# Substitutions in a minibinder against a bleomycin resistance protein

The target is a bleomycin resistance protein from Azospirillaceae: MTLAPDGGPDIGLRSPKFFPLLRYEDTAAAVDWLCAAFGLTRHHVITDERGRVVHAQLKLGDALLMLGPDNPVDRYGMHSPRVLNGLNQGVWVALGGVDAHHARARAAGADILTDPHDTGHGTREYVARDLEGHVWIFGDYWGEP

The starting design is an 85-residue minibinder: SLDLPEGLTLVGKSNVTMRLTKRTESELIYNVDIDGEKFTLTLVRERPPDDPNDVNIYEATLTSESGEVYVLEIERHGDFYFLRA

In silico complex, binder last:
Amino acid sequence: MTLAPDGGPDIGLRSPKFFPLLRYEDTAAAVDWLCAAFGLTRHHVITDERGRVVHAQLKLGDALLMLGPDNPVDRYGMHSPRVLNGLNQGVWVALGGVDAHHARARAAGADILTDPHDTGHGTREYVARDLEGHVWIFGDYWGEP
Amino acid sequence: SLDLPEGLTLVGKSNVTMRLTKRTESELIYNVDIDGEKFTLTLVRERPPDDPNDVNIYEATLTSESGEVYVLEIERHGDFYFLRA
Repeated sequence: MTLAPDGGPDIGLRSPKFFPLLRYEDTAAAVDWLCAAFGLTRHHVITDERGRVVHAQLKLGDALLMLGPDNPVDRYGMHSPRVLNGLNQGVWVALGGVDAHHARARAAGADILTDPHDTGHGTREYVARDLEGHVWIFGDYWGEP
Repeated sequence: SLDLPEGLTLVGKSNVTMRLTKRTESELIYNVDIDGEKFTLTLVRERPPDDPNDVNIYEATLTSESGEVYVLEIERHGDFYFLRA
């Protein structure tokens, strides 16, 4: 899908401009787990000759998550929460069917930090940690102006 | 835009899985799946690196199971691969 500078398709199908880039100690496990728990699907998966995933992109609709291995000498200082013993950001994901998504994540072993709840602005959301401690918020607020 | 020629896209719209099967001083060979169709990708490093992950530009050959051959240039920037054909 090409977005023309002079106003390409305006049916809400434009690609997002922000793509989270997360690090994992076990990226192959993270790919499998994120797909099973959060309903992401594989877009790109690149492995080395030993089967280790060195780069992956997972998608949800038109949105992409990028992920790769935690490297002690990462050129940008990005690490898994397991390595940092903490994190400084979360990933907020807009989707419908918040309760069903939560049930899937819980069945897959996600660490549910906040159960599905109504926000007081007419939306619904829940909060979970993934397999390595990255924090995800899933809700039905779409950020519309 | 990272618009690519029709037919083959290594970055962008196609779903791509690549598994490195052979690494030499001058070549990387992958088994590749592009939207369910299988290929062999051979990348020739133009500047052999101290670190294999630092090679930025490759001359590449993508070969289908039926033997069709596509000659490509591929540029790597960190975690991203760009088709330069």

The site centres on the target strand running from Arg42 to Thr47, with the loop residues Asp48 and Glu49 at one end and Lys59 near the other. Binder Val16, Met18 and Leu20 pair with this strand through backbone hydrogen bonds, while resting against target His44, Ile46 and the loop, respectively. All structures and binding outcomes described here are computational predictions, not measurements.

## 1. S14D and F80W

With S14D and F80W on the binder, predicted binding is sharply up on the starting design. Binder Ser14 offers only a backbone hydrogen bond to target His43, whereas Asp14 hydrogen bonds to that histidine, lies against it and forms a salt bridge with target Lys59. Binder Phe80 grazes target Met66, while the larger Trp80 rests on target His55.

The pose also shifts, with binder Asn15 trading its earlier hydrogen bonds for backbone pairing with target His43. This comparison cannot divide the credit, and both substitutions are carried forward.

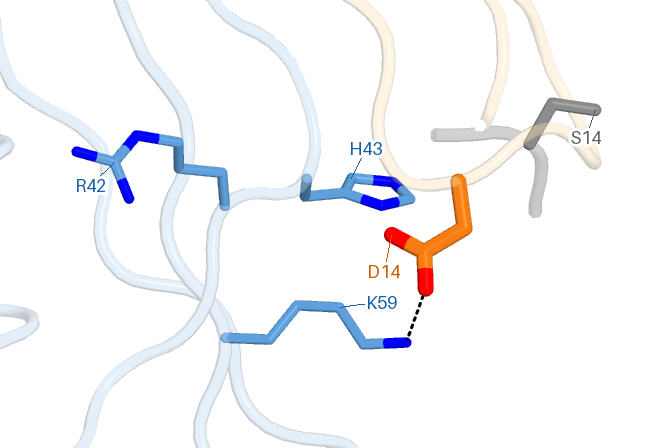
S14D beside target Arg42, His43 and Lys59, with the old side chain in gray, the new one in orange and target residues in blue. Dashes in these pictures mark polar contacts in a single prediction; the text follows the consensus of the predictions, so the two can differ.

## 2. G7N and M18L

Owing to G7N and M18L, the modelled complex weakens greatly. Beforehand, binder Gly7 has no lasting target contact, while Met18 pairs with target Val45 and Thr47 and covers Ile46. The variant cannot be placed reliably, so its contacts are unknown. Branched leucine may fit less well than flexible methionine, or asparagine may disturb the fold. Neither is kept.

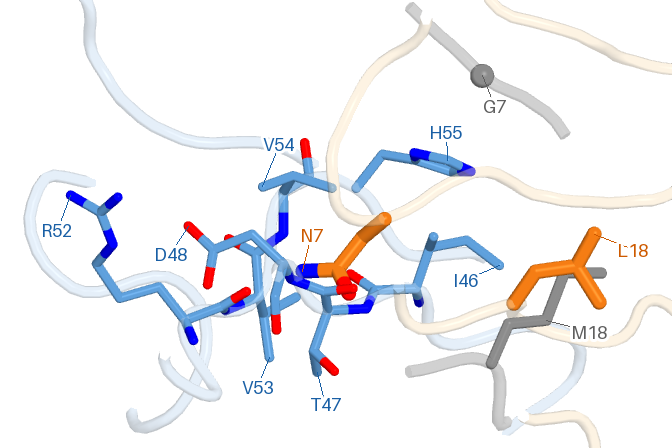
M18L and G7N, overlaid on the earlier pose, with target Ile46, Thr47, Asp48 and Arg52 to His55.

## 3. D79A

Should the binder carry D79A, its affinity is expected to hold roughly steady. Alanine removes the salt bridge between binder Asp79 and target Arg75 and puts no stable contact in its place. This loop-to-loop pairing seems to contribute little, perhaps because water competes for both charges. Asp79 stays.

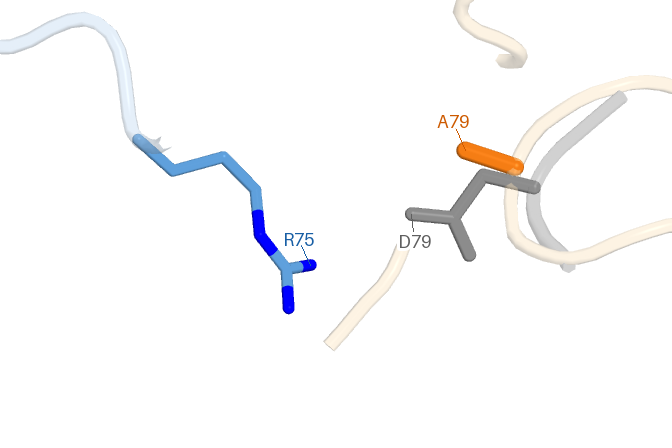
D79A with target Arg75.

## 4. E6Y and N15T

For the E6Y and N15T variant, the interface is predicted to bind far worse. Binder Glu6 lightly touches target Arg23 and His55, and Tyr6 only brushes target Ile46 and His55. Binder Thr15 loses the backbone pairing of Asn15 with target His43, and binder Thr9 and Leu10 let go of target His44. A β-branched threonine may distort the loop leading into the pairing strand, although its effect is not isolated. Both are set aside.

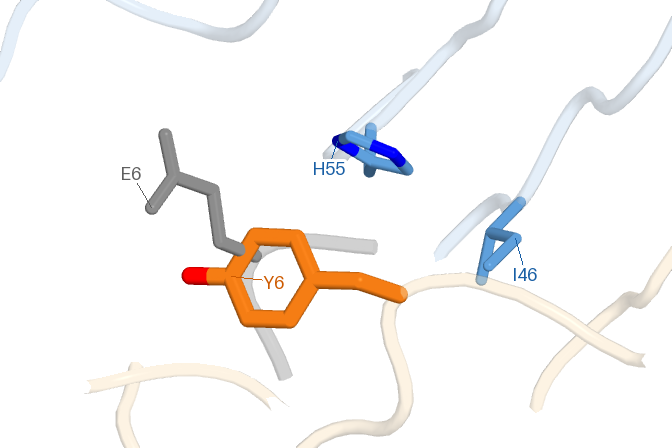
E6Y with target Ile46 and His55, the old binder overlaid on the new pose.

## 5. Y58L

When Y58L is introduced into the best design so far, predicted binding improves. Neither residue at this binder strand position keeps contact with the target. Elsewhere, however, binder Glu6 gains a salt bridge with target Arg23, and binder Asp79 a hydrogen bond to target Tyr76. The benefit is presumably indirect, arising from packing within the binder. Leu58 is carried forward.

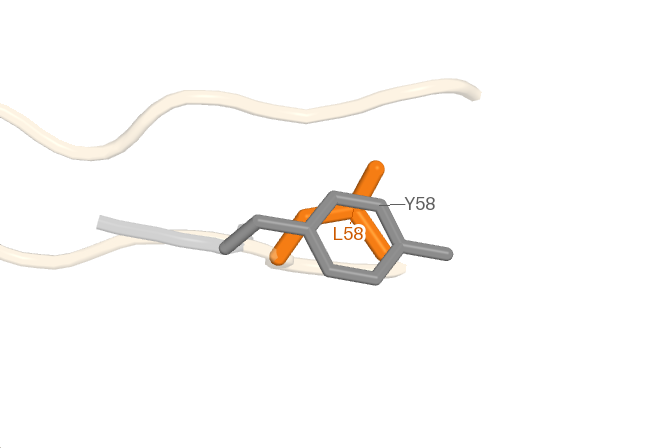
Y58L, with no target residue near enough to draw.

## 6. G7S and D14W

With G7S and D14W on the binder, computed binding is down. Binder Ser7 hydrogen bonds to and rests on target His55, which glycine hardly reaches. Binder Trp14 lies against target Leu3 and makes a backbone hydrogen bond to target His43, but cannot replace the salt bridge to target Lys59. Binder Asn15 also loses its backbone pairing. These losses plausibly outweigh the new contacts, and neither substitution is retained.

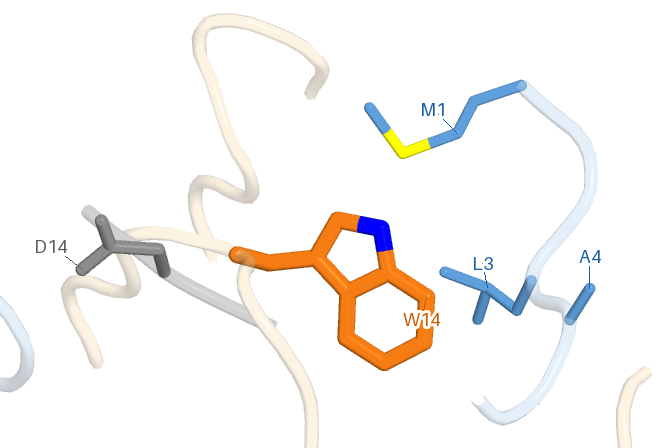
D14W with target Met1, Leu3 and Ala4, the old binder superimposed on the new pose.

## 7. W80F

After W80F, the modelled complex remains about as strong as before. Binder Trp80 now lies against target Leu21 and His55, and phenylalanine keeps only the histidine contact. The smaller ring appears sufficient, which suggests, although the background has changed, that S14D supplies much of the gain in design 1. Trp80 remains in place.

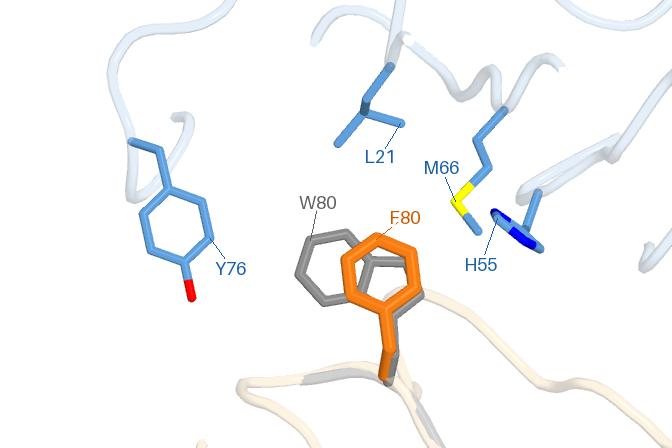
W80F among target Leu21, His55, Met66 and Tyr76.

## 8. T17V

Should the binder carry T17V, its affinity is predicted to rise. Both residues, in the middle of the binder's pairing strand, only skim target Val45, while elsewhere binder Trp80 gains packing against target Tyr76. Valine keeps the β-branched shape that suits a strand but exchanges a hydroxyl for a methyl group, so it may settle better beside a nonpolar neighbour. Val17 is carried forward.

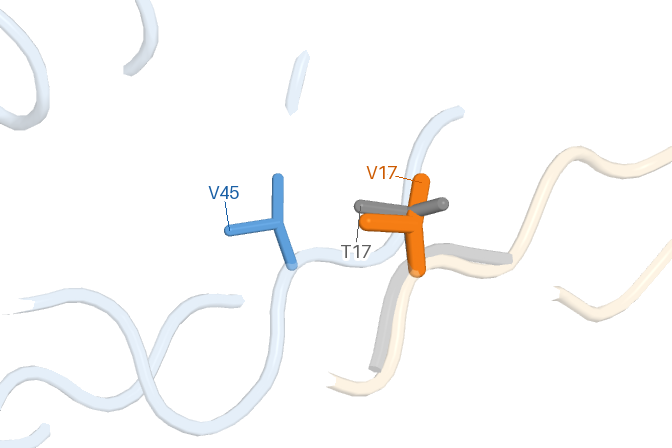
T17V beside target Val45.

## 9. D14E

For the D14E variant, the modelled interface binds worse. Binder Glu14 preserves the hydrogen bond to target His43 and the salt bridge with target Lys59, but no longer nestles against the histidine. Since the charge is unchanged, the likely cause is the extra methylene, which adds flexibility and loosens the fit. Asp14 is retained.

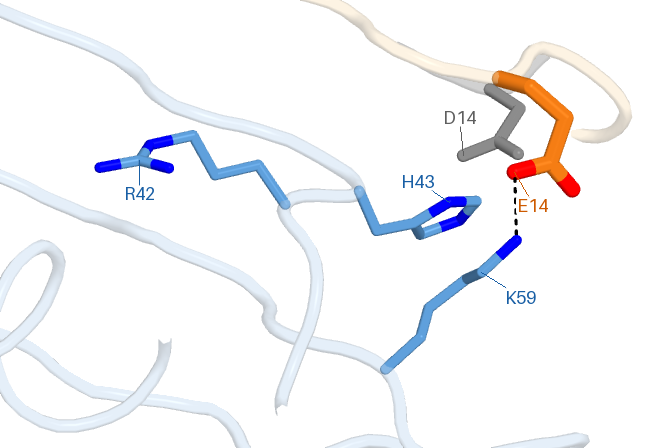
D14E with target Arg42, His43 and Lys59.

## 10. L20M

When L20M is introduced, predicted binding holds about steady. Like leucine, binder Met20 pairs its backbone with target Thr47 and leans on target Asp48 and Glu49. Either hydrophobic side chain seems able to cover the nonpolar parts of this acidic loop. The best design so far keeps Leu20.

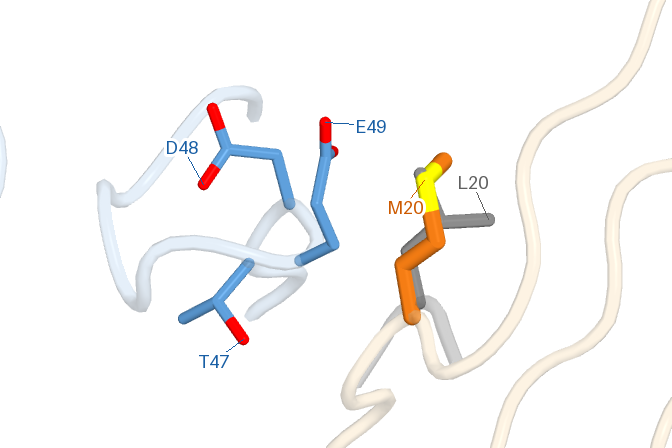
L20M with target Thr47, Asp48 and Glu49.

## 11. L4F

With L4F on the binder, predicted binding is steeply down. Binder Leu4 makes glancing contact with target Asp48 and Val54, whereas Phe4 presses against Val54. Meanwhile, binder Met18 loses a backbone hydrogen bond to target Thr47, binder Tyr30 leaves target Ile46, and binder Trp80 exchanges target Tyr76 for His55 and Met66. The bulky ring may win its local contact by prising apart the centre of the interface. Leu4 stays.

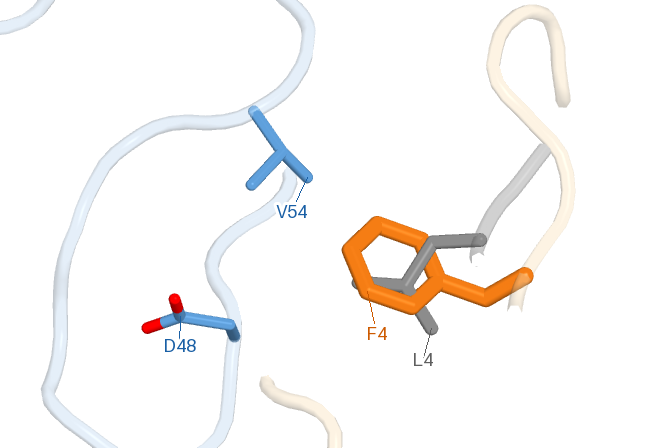
L4F with target Asp48 and Val54.

## 12. L2Q and L10F

Owing to L2Q and L10F, the complex is expected to weaken. Binder position 2 remains peripheral, with leucine brushing target Asn71 and glutamine brushing Val73 as well. Binder Phe10 keeps the backbone hydrogen bond to target His44. Further away, binder Trp80 moves from target Leu21 and Tyr76 to His55 and Met66. The local contacts do not explain the decline, and both substitutions are dropped.

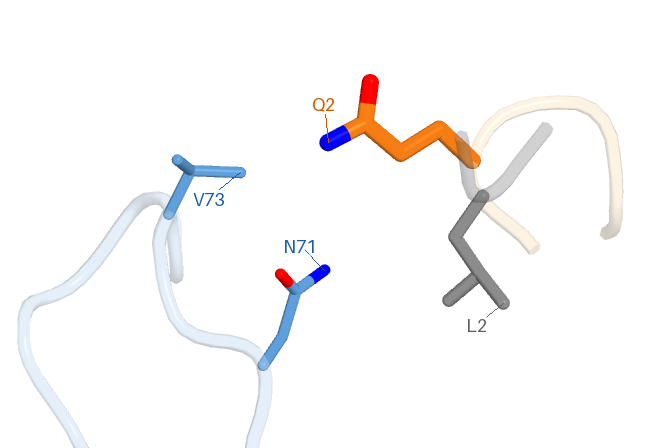
L2Q with target Asn71 and Val73.

## 13. D51E

Should the binder carry D51E, its computed affinity changes little. Neither acid in this binder loop engages the target persistently, and new packing between binder Leu2 and target Val73 brings no evident benefit. A conservative change off the interface appears to be tolerated, and Asp51 is kept.

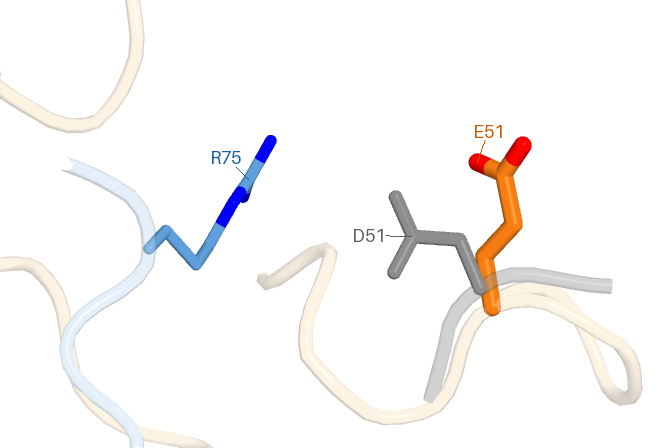
D51E with target Arg75.

## 14. V16L and L20N

For the V16L and L20N variant, the interface is predicted to bind much worse. Binder Leu16 reproduces the contacts of valine with target His43, His44 and Val45. Binder Asn20 adds backbone pairing with target Glu49 but stops packing against it. Both new residues favor strands less than those they replace, and asparagine also gives up hydrophobic surface, so either could be responsible. Neither is adopted.

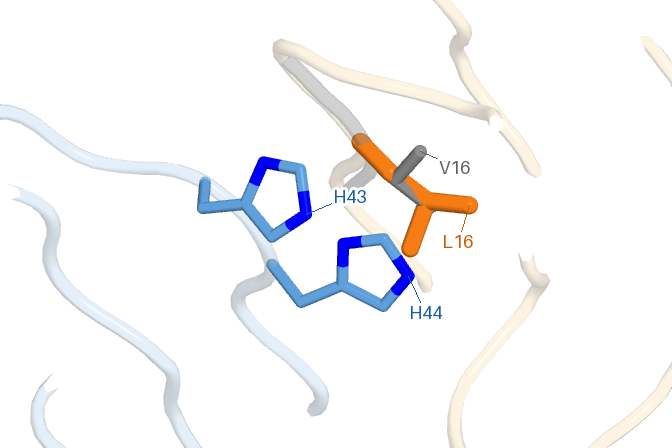
V16L with target His43 and His44.

## 15. M18V and Y30R

When M18V and Y30R are introduced, predicted binding declines severely. In the best design so far, binder Met18 and Tyr30 both lie against target Ile46, but the variant yields no dependable bound arrangement. Shortening one side chain and charging the other may strip this isoleucine of its hydrophobic cover, although the effects cannot be separated. Met18 and Tyr30 are retained.

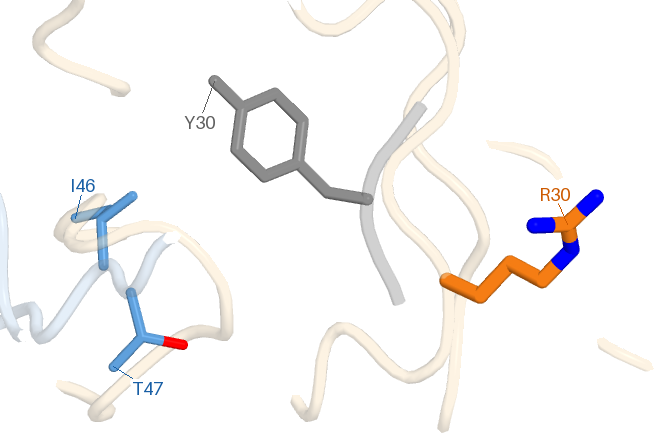
Y30R, overlaid on the earlier pose, with target Ile46 and Thr47.

## 16. V17D

With V17D on the binder, modelled binding is down. Binder Asp17, like valine, scarcely meets target Val45, so the contacts offer no explanation. Aspartate is charged and a poor strand former, and the advantage of valine over both it and threonine suggests a preference for a nonpolar, strand-forming residue. Val17 stays.

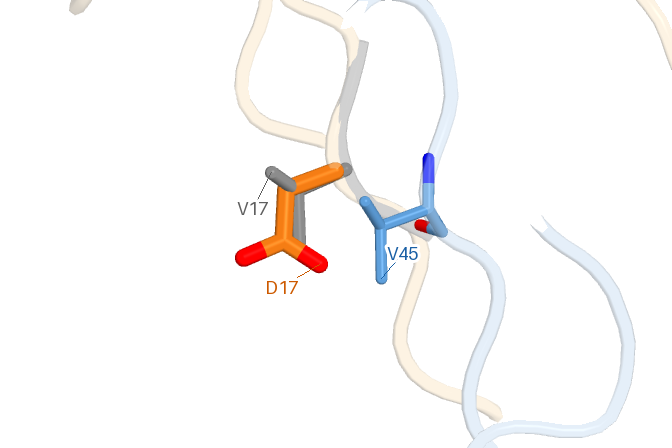
V17D beside target Val45.

## What the target wants from a binder

The best design overall is design 8, which combines S14D, T17V, Y58L and F80W. Its interface is modelled with confidence, and it is predicted to bind far better than the starting design.

Its sequence is: SLDLPEGLTLVGKDNVVMRLTKRTESELIYNVDIDGEKFTLTLVRERPPDDPNDVNILEATLTSESGEVYVLEIERHGDWYFLRA

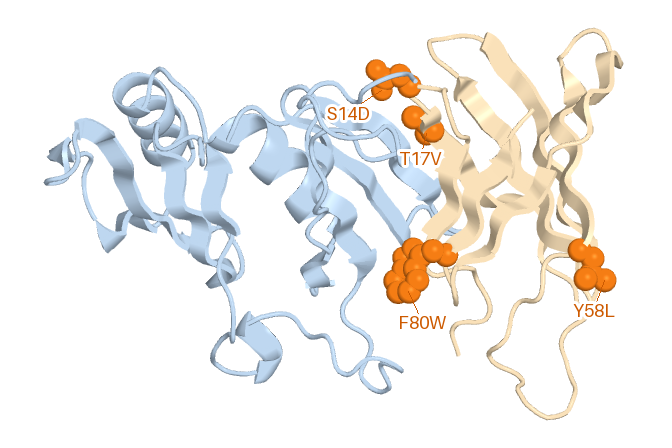
The final complex, with the target in pale blue, the binder in pale orange and side chains that differ from the start as orange spheres.

The predictions favor a binder strand that pairs with target His43, Val45 and Thr47 and carries hydrophobic side chains: valine at positions 16 and 17, methionine at 18, and leucine or methionine at 20. Binder Tyr30 joins Met18 in covering target Ile46. Just before the strand, they favor a short acidic residue at binder position 14, where aspartate both fits against target His43 and reaches target Lys59.

Around this core, either tryptophan or phenylalanine serves at binder position 80, and the salt bridge from binder Asp79 appears dispensable. Leucine is preferred to tyrosine at binder position 58, even though it lies off the interface.

The predictions disfavor a longer side chain at binder position 14, a polar or acidic one at 17, and a bulky ring at 4. They also argue for caution with replacing binder Asn15, Val16, Met18 or Tyr30, or making position 20 polar, although that evidence comes only from paired substitutions. New peripheral contacts do not appear to compensate for a disturbed central strand.